User: The target is a DUF3277 family protein from Thermomonas carbonis.

Target sequence: MQNFYSQDKLRENMKKEGFETLAGDQAEFFLGGGSGTAWIIVTSGTRYVVSLRSDSVCSVFAQQADQKRTQSGFYDLVQSAPSPLIAKLASTTGLGPNTDETKTIAYTWSRPADASELLFVLTTSTSSKATAQAMASMSMVKKEG

Starting binder: MSSISEFIFFLLLVLSYAYSFKDSDNEEMKEILEKIMRQLKRALEEEDDEDKEELKEFMKRFE

Folding the sequences together gives this model.
């Protein structure tokens, strides 16, 4: 019917499909203090949260995620980029924690001459007390330099 | 979390990010995201018939 997109239409569609929109402090947590929308999605017996910030940062959160399998799936997704993009392992400074239980991995995709790059970040935790055991995001960022 | 759950996790990430660019003028980004989606759909074809149907139903909710 329509070349669907707007954040209002997306919110209506997700609500229609039974995806609950988070409100208040719950949404703020998953939006990292930014503005946007977050939804709870339950499928295949697992709960996910999807957040879309107004600045186009997109994140997904999952409970009970296996750290090693999730890391393996992340590498499968990001370590090879479609030509002519070059995939590079990125510094995680400022992107997430690296502790005994919680690991952060980052990759970028870009052409060498581009001023911006596509940034993929994955943070996983083995802690059962963490709000989510996996969080991943995609965003466009300016290259450091 | 089952093995299909990891696939859903990354599928949700890519679908949601692609959706945030639907009204964008950035044709290069749209092409990149379309290539990623084709790779994910190809990986989907390698799953069990039961898992494929579950994933296809899930993907319809993002149309």
């Amino acid at each position: 019917m329509q070349n669907f997109y707007s954040q209002d239409k997306l919110r209506e569609n997700m609500k229609k499909e039974g995806f609950e929109t988070l409100a208040g402090d719950q949404a703020e947590f998953f939006l990292g203090g930014g503005s946007g929308t977050a939804w709870i999605i339950v499928t295949s017996g697992t709960r996910y949260v999807v957040s879309l910030r107004s600045d186009s940062v997109c994140s997904v959160f999952a409970q009970q995620a296996d750290q090693k399998r999730t890391q393996s799936g992340f590498y499968d997704l990001v370590q090879s980029a479609p030509s002519p993009l070059i995939a590079k392992l990125a510094s995680t400074t400022g992107l997430g924690p690296n502790t005994d239980e919680t690991k952060t991995i980052a990759y970028t995709w870009s052409r060498p001459a581009d001023a911006s790059e596509l940034l993929f970040v994955l943070t996983t935790s083995t802690s059962s007390k963490a709000t989510a055991q996996a969080m991943a995001s995609m965003s466009m960022v300016k290259k450091e330099g | 979390m089952s093995s299909i759950s990891e696939f859903i996790f990354f599928l949700l990430l890519v679908l949601s990010y692609a959706y945030s660019f639907k009204d964008s003028d950035n044709e290069e980004m749209k092409e990149i995201l379309e290539k990623i989606m084709r790779q994910l759909k190809r990986a989907l074809e390698e799953e069990d018939d039961e898992d494929k149907e579950e994933l296809k139903e899930f993907m319809k909710r993002f149309e």

All structures and outcomes here are computed, and none is measured.

The first mutant is p.Phe21His, in the binder's first helix, where Phe21 has no lasting target contact. Is the prediction stronger binder, weaker binder or no change?

Advisor: A much weaker predicted binder, with no reliable placement on the target. Contacts don't explain this, though histidine may be too small or polar here. The starting design remains the reference.

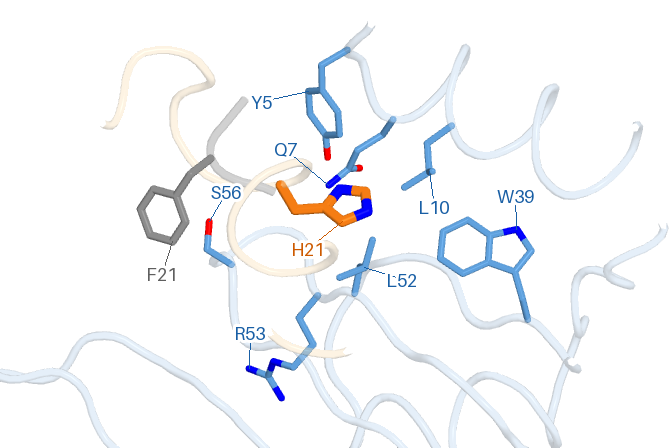
p.Phe21His overlaid on the earlier pose near target Tyr5, Leu10 and Trp39, with the old side chain gray, the new orange and the target blue. Dashes in these pictures mark polar contacts in a single prediction; the text goes by what most predictions agree on, which may be fewer bonds.

User: Val14, in the same helix, touches target Leu77. Is p.Val14Ala predicted to improve on the reference?

Advisor: No, it is a large step backward, and the model cannot dock it confidently. Alanine probably leaves a hydrophobic gap beside Leu77.

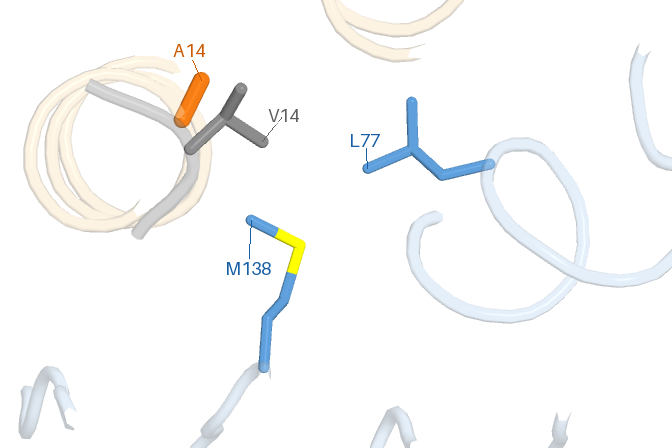
p.Val14Ala with target Leu77 and Met138.

User: Neighboring Leu13 lies against target strand residues Ser59, Val60, Ala136, Ser137 and Met138. Should p.Leu13Phe bind more tightly or more loosely?

Advisor: Far more loosely, by prediction, with no dependable pose. A rigid ring is probably too bulky for the space leucine fills.

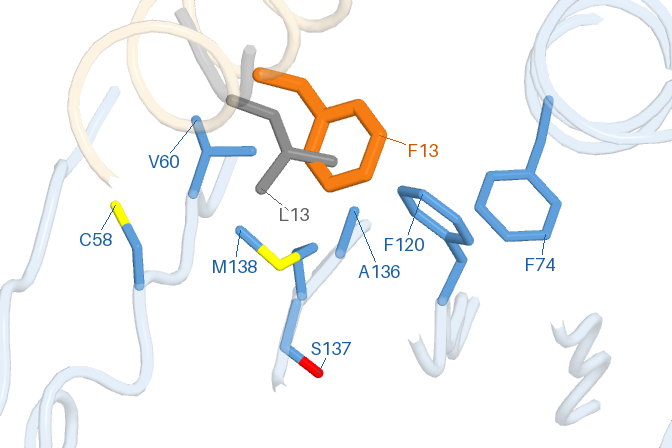
p.Leu13Phe with target Val60, Ala136 and Met138.

User: Arg61, in the binder's third helix, forms a salt bridge with target Glu17, hydrogen-bonds with Asn13 and Glu17, and touches Phe19. True or false: p.Arg61Glu is expected to cost binding.

Advisor: True, predicted binding falls. Glu61 keeps the Asn13 bond and pairs with target Lys16, but sits near Glu17, whose repulsion likely outweighs the new pairing. Binder Phe58 also shifts from target Ile41 and Thr43 to Phe19.

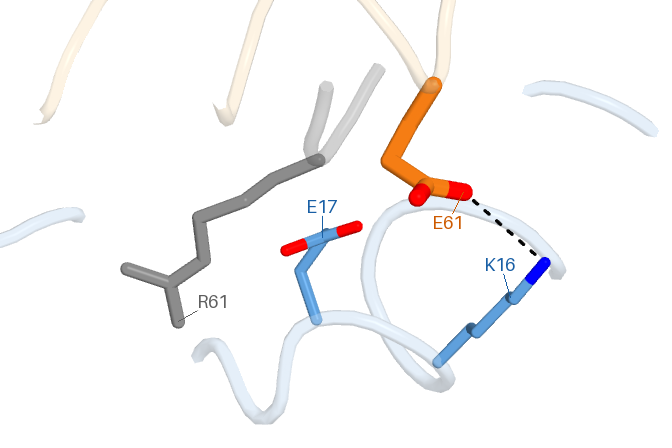
p.Arg61Glu with target Lys16 and Glu17, the old binder overlaid on the new pose.

User: Glu47, in a binder loop, makes no persistent target contact. Is p.Glu47Gln modelled as stronger, weaker or unchanged?

Advisor: Stronger in the model, so it becomes the reference. Gln47 also stays clear of the target, and binder Tyr17 loses its contact with target Cys58 and its hydrogen bond to Met140. The contacts leave the gain unexplained.

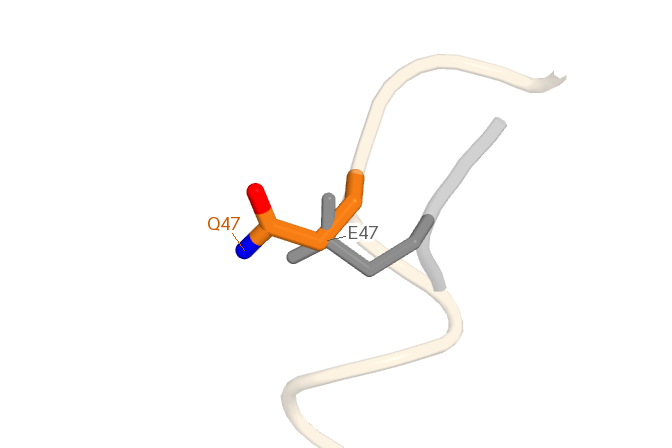
p.Glu47Gln, with no target residue close enough to draw.

User: In this reference, binder Phe21 only grazes target Ser6. Is p.Phe21Trp a predicted improvement?

Advisor: Yes, and it joins Gln47 in the reference. Trp21 reaches target Met140, while binder Tyr17 regains Cys58. The larger ring plausibly covers hydrophobic surface that phenylalanine and histidine cannot reach.

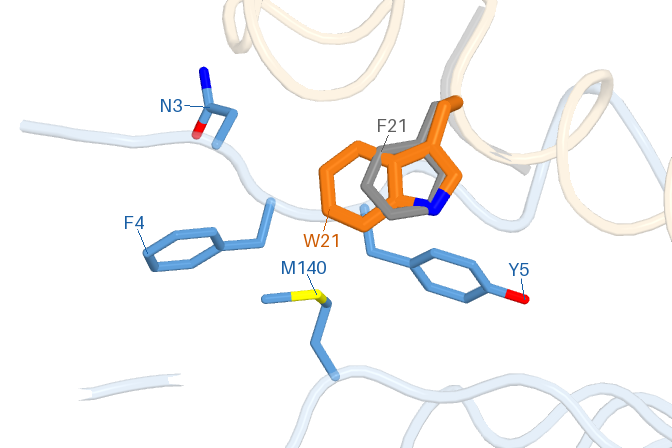
p.Phe21Trp with target Asn3, Phe4, Tyr5 and Met140.

User: Glu6, early in the first helix, touches target Arg69 and Thr70 and forms a salt bridge with the arginine. Does the model bind p.Glu6Lys more tightly or more loosely?

Advisor: Much more loosely in the model, which finds no convincing pose. Lysine presumably turns attraction to Arg69 into repulsion.

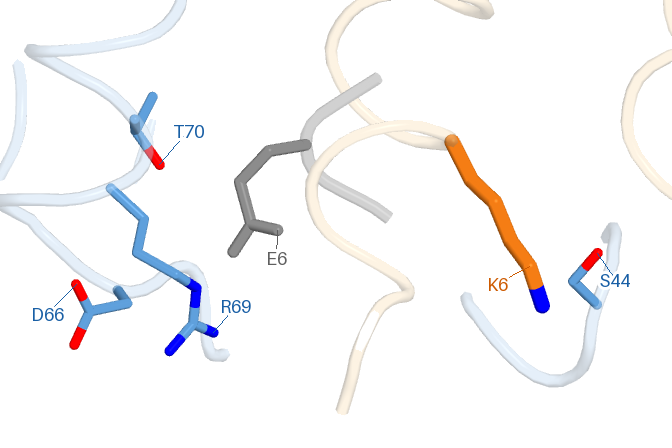
p.Glu6Lys overlaid on the earlier pose, with target Asp66, Arg69 and Thr70.

User: Phe9, a turn further along, nestles among target Tyr48, Val60, Phe61, Ala62, Thr70, Leu122 and Ala134 to Ala136. True or false: p.Phe9His would lower predicted binding.

Advisor: True, the predicted loss is large, and the binder's placement becomes uncertain. This mostly nonpolar pocket probably cannot compensate for burying histidine's polar nitrogens.

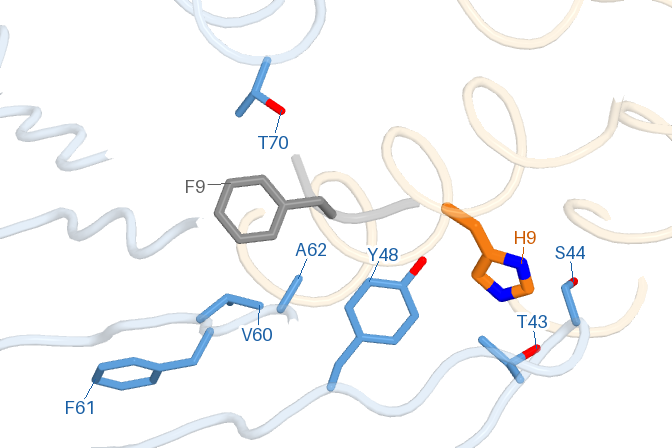
p.Phe9His overlaid on the earlier pose, with target Tyr48, Val60, Phe61 and Ala62.

User: Glu28, in the binder's second helix, pairs with target Arg111. Which prediction fits p.Glu28Lys: stronger, weaker or no change?

Advisor: Much weaker predicted binding. Lys28 puts positive charge beside Arg111, the likely cause. Binder Trp21 also leaves target Met140 and binder Arg61 loses its bond to Asn13, although Leu12 picks up target Ile41.

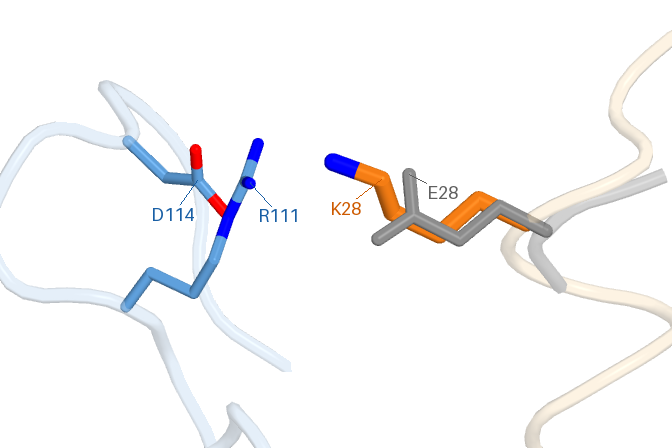
p.Glu28Lys with target Arg111 and Asp114.

User: Phe62, near the binder's end, rests on target Met14 and Phe19. Is p.Phe62Asn computed to be an improvement?

Advisor: No, a big step backward. Asn62 merely brushes Phe19, and nearby binder contacts with target Asn13 and Thr43 disappear. A small amide seems unable to cover this hydrophobic patch and steady the third helix.

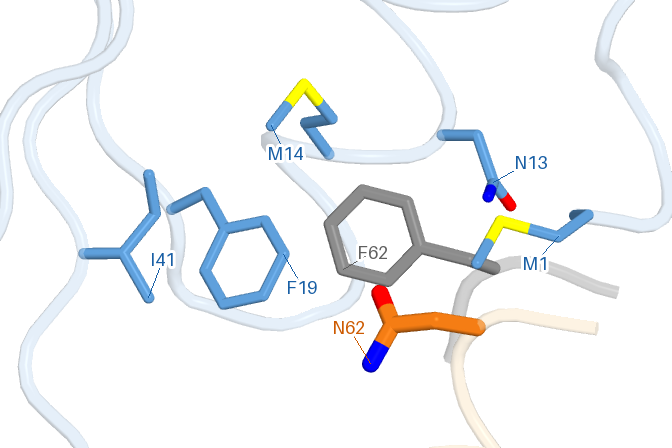
p.Phe62Asn with target Asn13, Met14 and Phe19.

User: Phe58, in that same helix, contacts target Thr43. Is p.Phe58Tyr expected to bind more tightly or more loosely?

Advisor: Far more loosely, the prediction says. Tyr58 still meets Thr43, but binder Phe62 loses target Met14. Accommodating the hydroxyl may displace the helix, though the contacts only partly explain so large a drop.

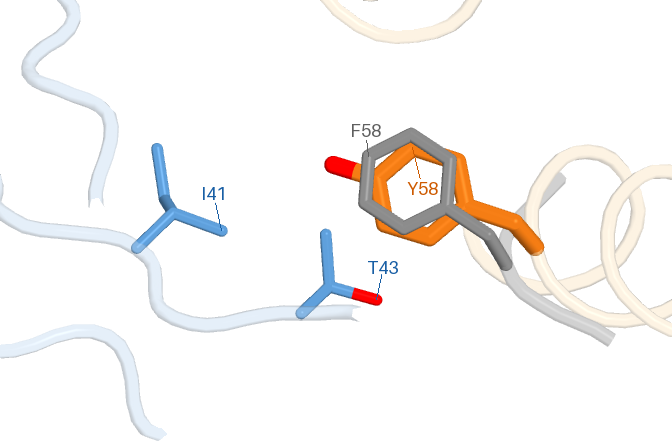
p.Phe58Tyr with target Ile41 and Thr43.

User: Binder Tyr19, late in the first helix, touches target Lys9, Leu10 and Asn13. True or false: p.Tyr19Gln costs predicted binding.

Advisor: False; it gains predicted binding and enters the reference alongside Gln47 and Trp21. Gln19 keeps Leu10 and Asn13 but lets go of Lys9. A slimmer, flexible amide may suit this partly polar surface, though no new contact accounts for the gain.

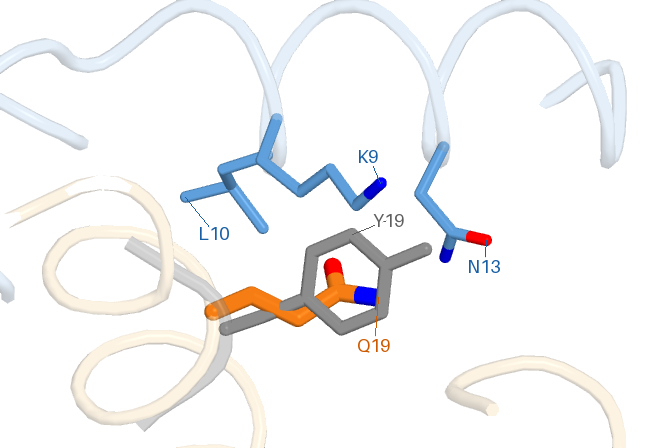
p.Tyr19Gln with target Lys9, Leu10 and Asn13.

User: Binder Glu6 still touches target Thr70 and pairs with Arg69. Is p.Glu6Ile predicted to be stronger, weaker or unchanged?

Advisor: Weaker, as predicted. Ile6 touches Arg69 without the salt bridge and loses Thr70. Contacts elsewhere rearrange, with binder Trp21 leaving target Met140. Together with the lysine mutant, this suggests that the negative charge matters.

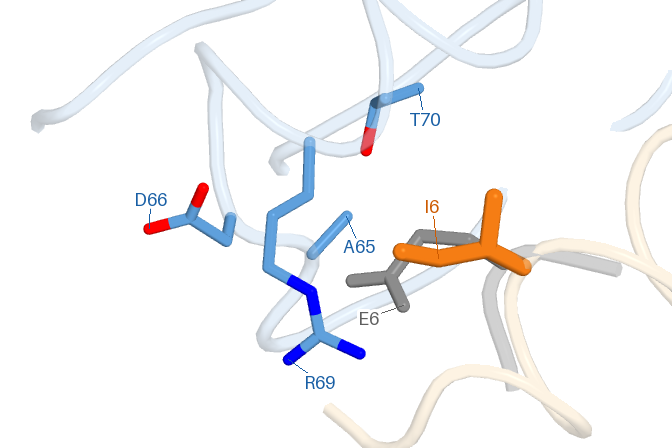
p.Glu6Ile with target Asp66, Arg69 and Thr70.

User: Binder Trp21 now lies against target Tyr5 and Met140. Does p.Trp21His improve on the reference in the model?

Advisor: No, it is a step backward. His21 loses both partners and only skims target Ser6. Histidine has fared worse than both phenylalanine and tryptophan here, which points to a need for a large hydrophobic ring.

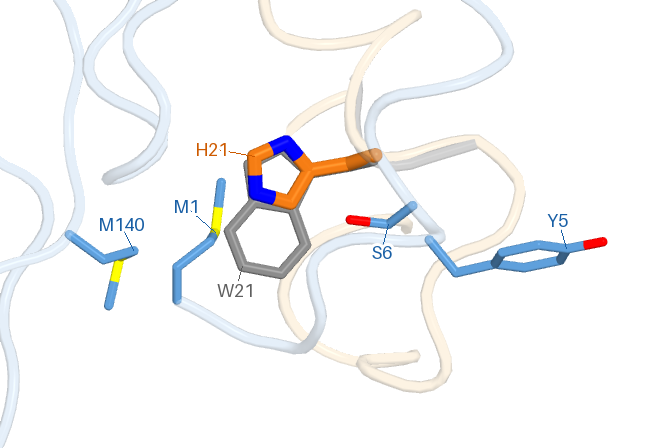
p.Trp21His with target Tyr5, Ser6 and Met140.

User: Binder Phe9 still fills the pocket around target Tyr48, Val60, Ala62 and Ala136. Is predicted binding tighter or looser with p.Phe9Tyr?

Advisor: Predicted binding is much looser. Tyr9 hydrogen-bonds to the backbone of target Val60 and Ala136, yet loses Phe61, Thr70, Leu122, Ala134 and Met135. Binder Val14 and Trp21 also lose target Leu77 and Met140, respectively. The hydroxyl probably keeps the ring from seating fully; as with histidine, polarity seems unwelcome.

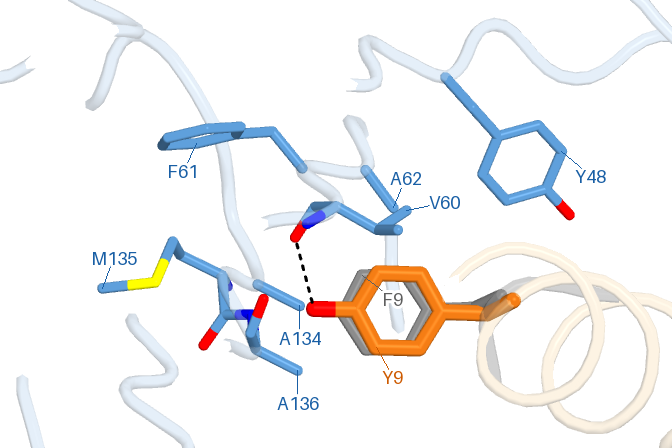
p.Phe9Tyr with target Tyr48, Val60, Ala62 and Ala136.

User: Arg38, in the binder's second helix, has no regular partner on the target. True or false: p.Arg38Lys is predicted to lose binding.

Advisor: False; predicted binding is about the same, and the reference keeps arginine. Lys38 also stays off the target and retains the positive charge, so little is likely disturbed.

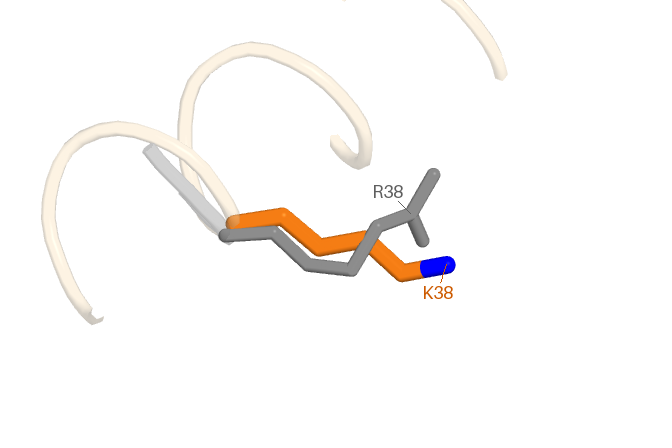
p.Arg38Lys, with no target residue near enough to show.

User: Which design is best overall?

Advisor: The one carrying p.Tyr19Gln, p.Phe21Trp and p.Glu47Gln. It is predicted to bind far better than the start, with a confidently modelled interface.

Final binder: MSSISEFIFFLLLVLSYAQSWKDSDNEEMKEILEKIMRQLKRALEEQDDEDKEELKEFMKRFE

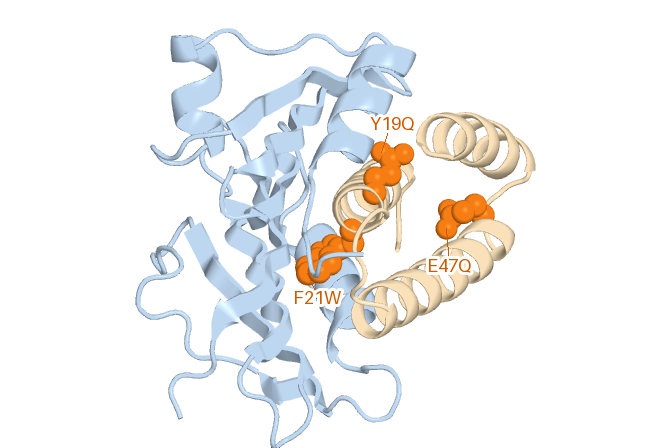
The final complex, with the target pale blue, the binder pale orange and the changed side chains as orange spheres.

User: What does this target want from a binder?

Advisor: The predictions favor a hydrophobic first helix fitted closely to the target: Phe9 in the pocket by target Tyr48 and Val60, Leu13 against the strands, Val14 on Leu77, and Trp21 reaching Tyr5 and Met140. In the third helix, they favor Phe58 by target Ile41 and Thr43, and Phe62 on Met14 and Phe19.

Around that core, they favor complementary charges: binder Glu6 facing target Arg69, Glu28 facing Arg111, and Arg61 facing Glu17. Glutamine is preferred to tyrosine at binder position 19 and to glutamate at 47, for less clear reasons.

The changes to avoid, by these predictions, are removing or reversing those paired charges, enlarging Leu13, shrinking Val14, and replacing the interface's hydrophobic rings with more polar side chains, even ones that add hydrogen bonds.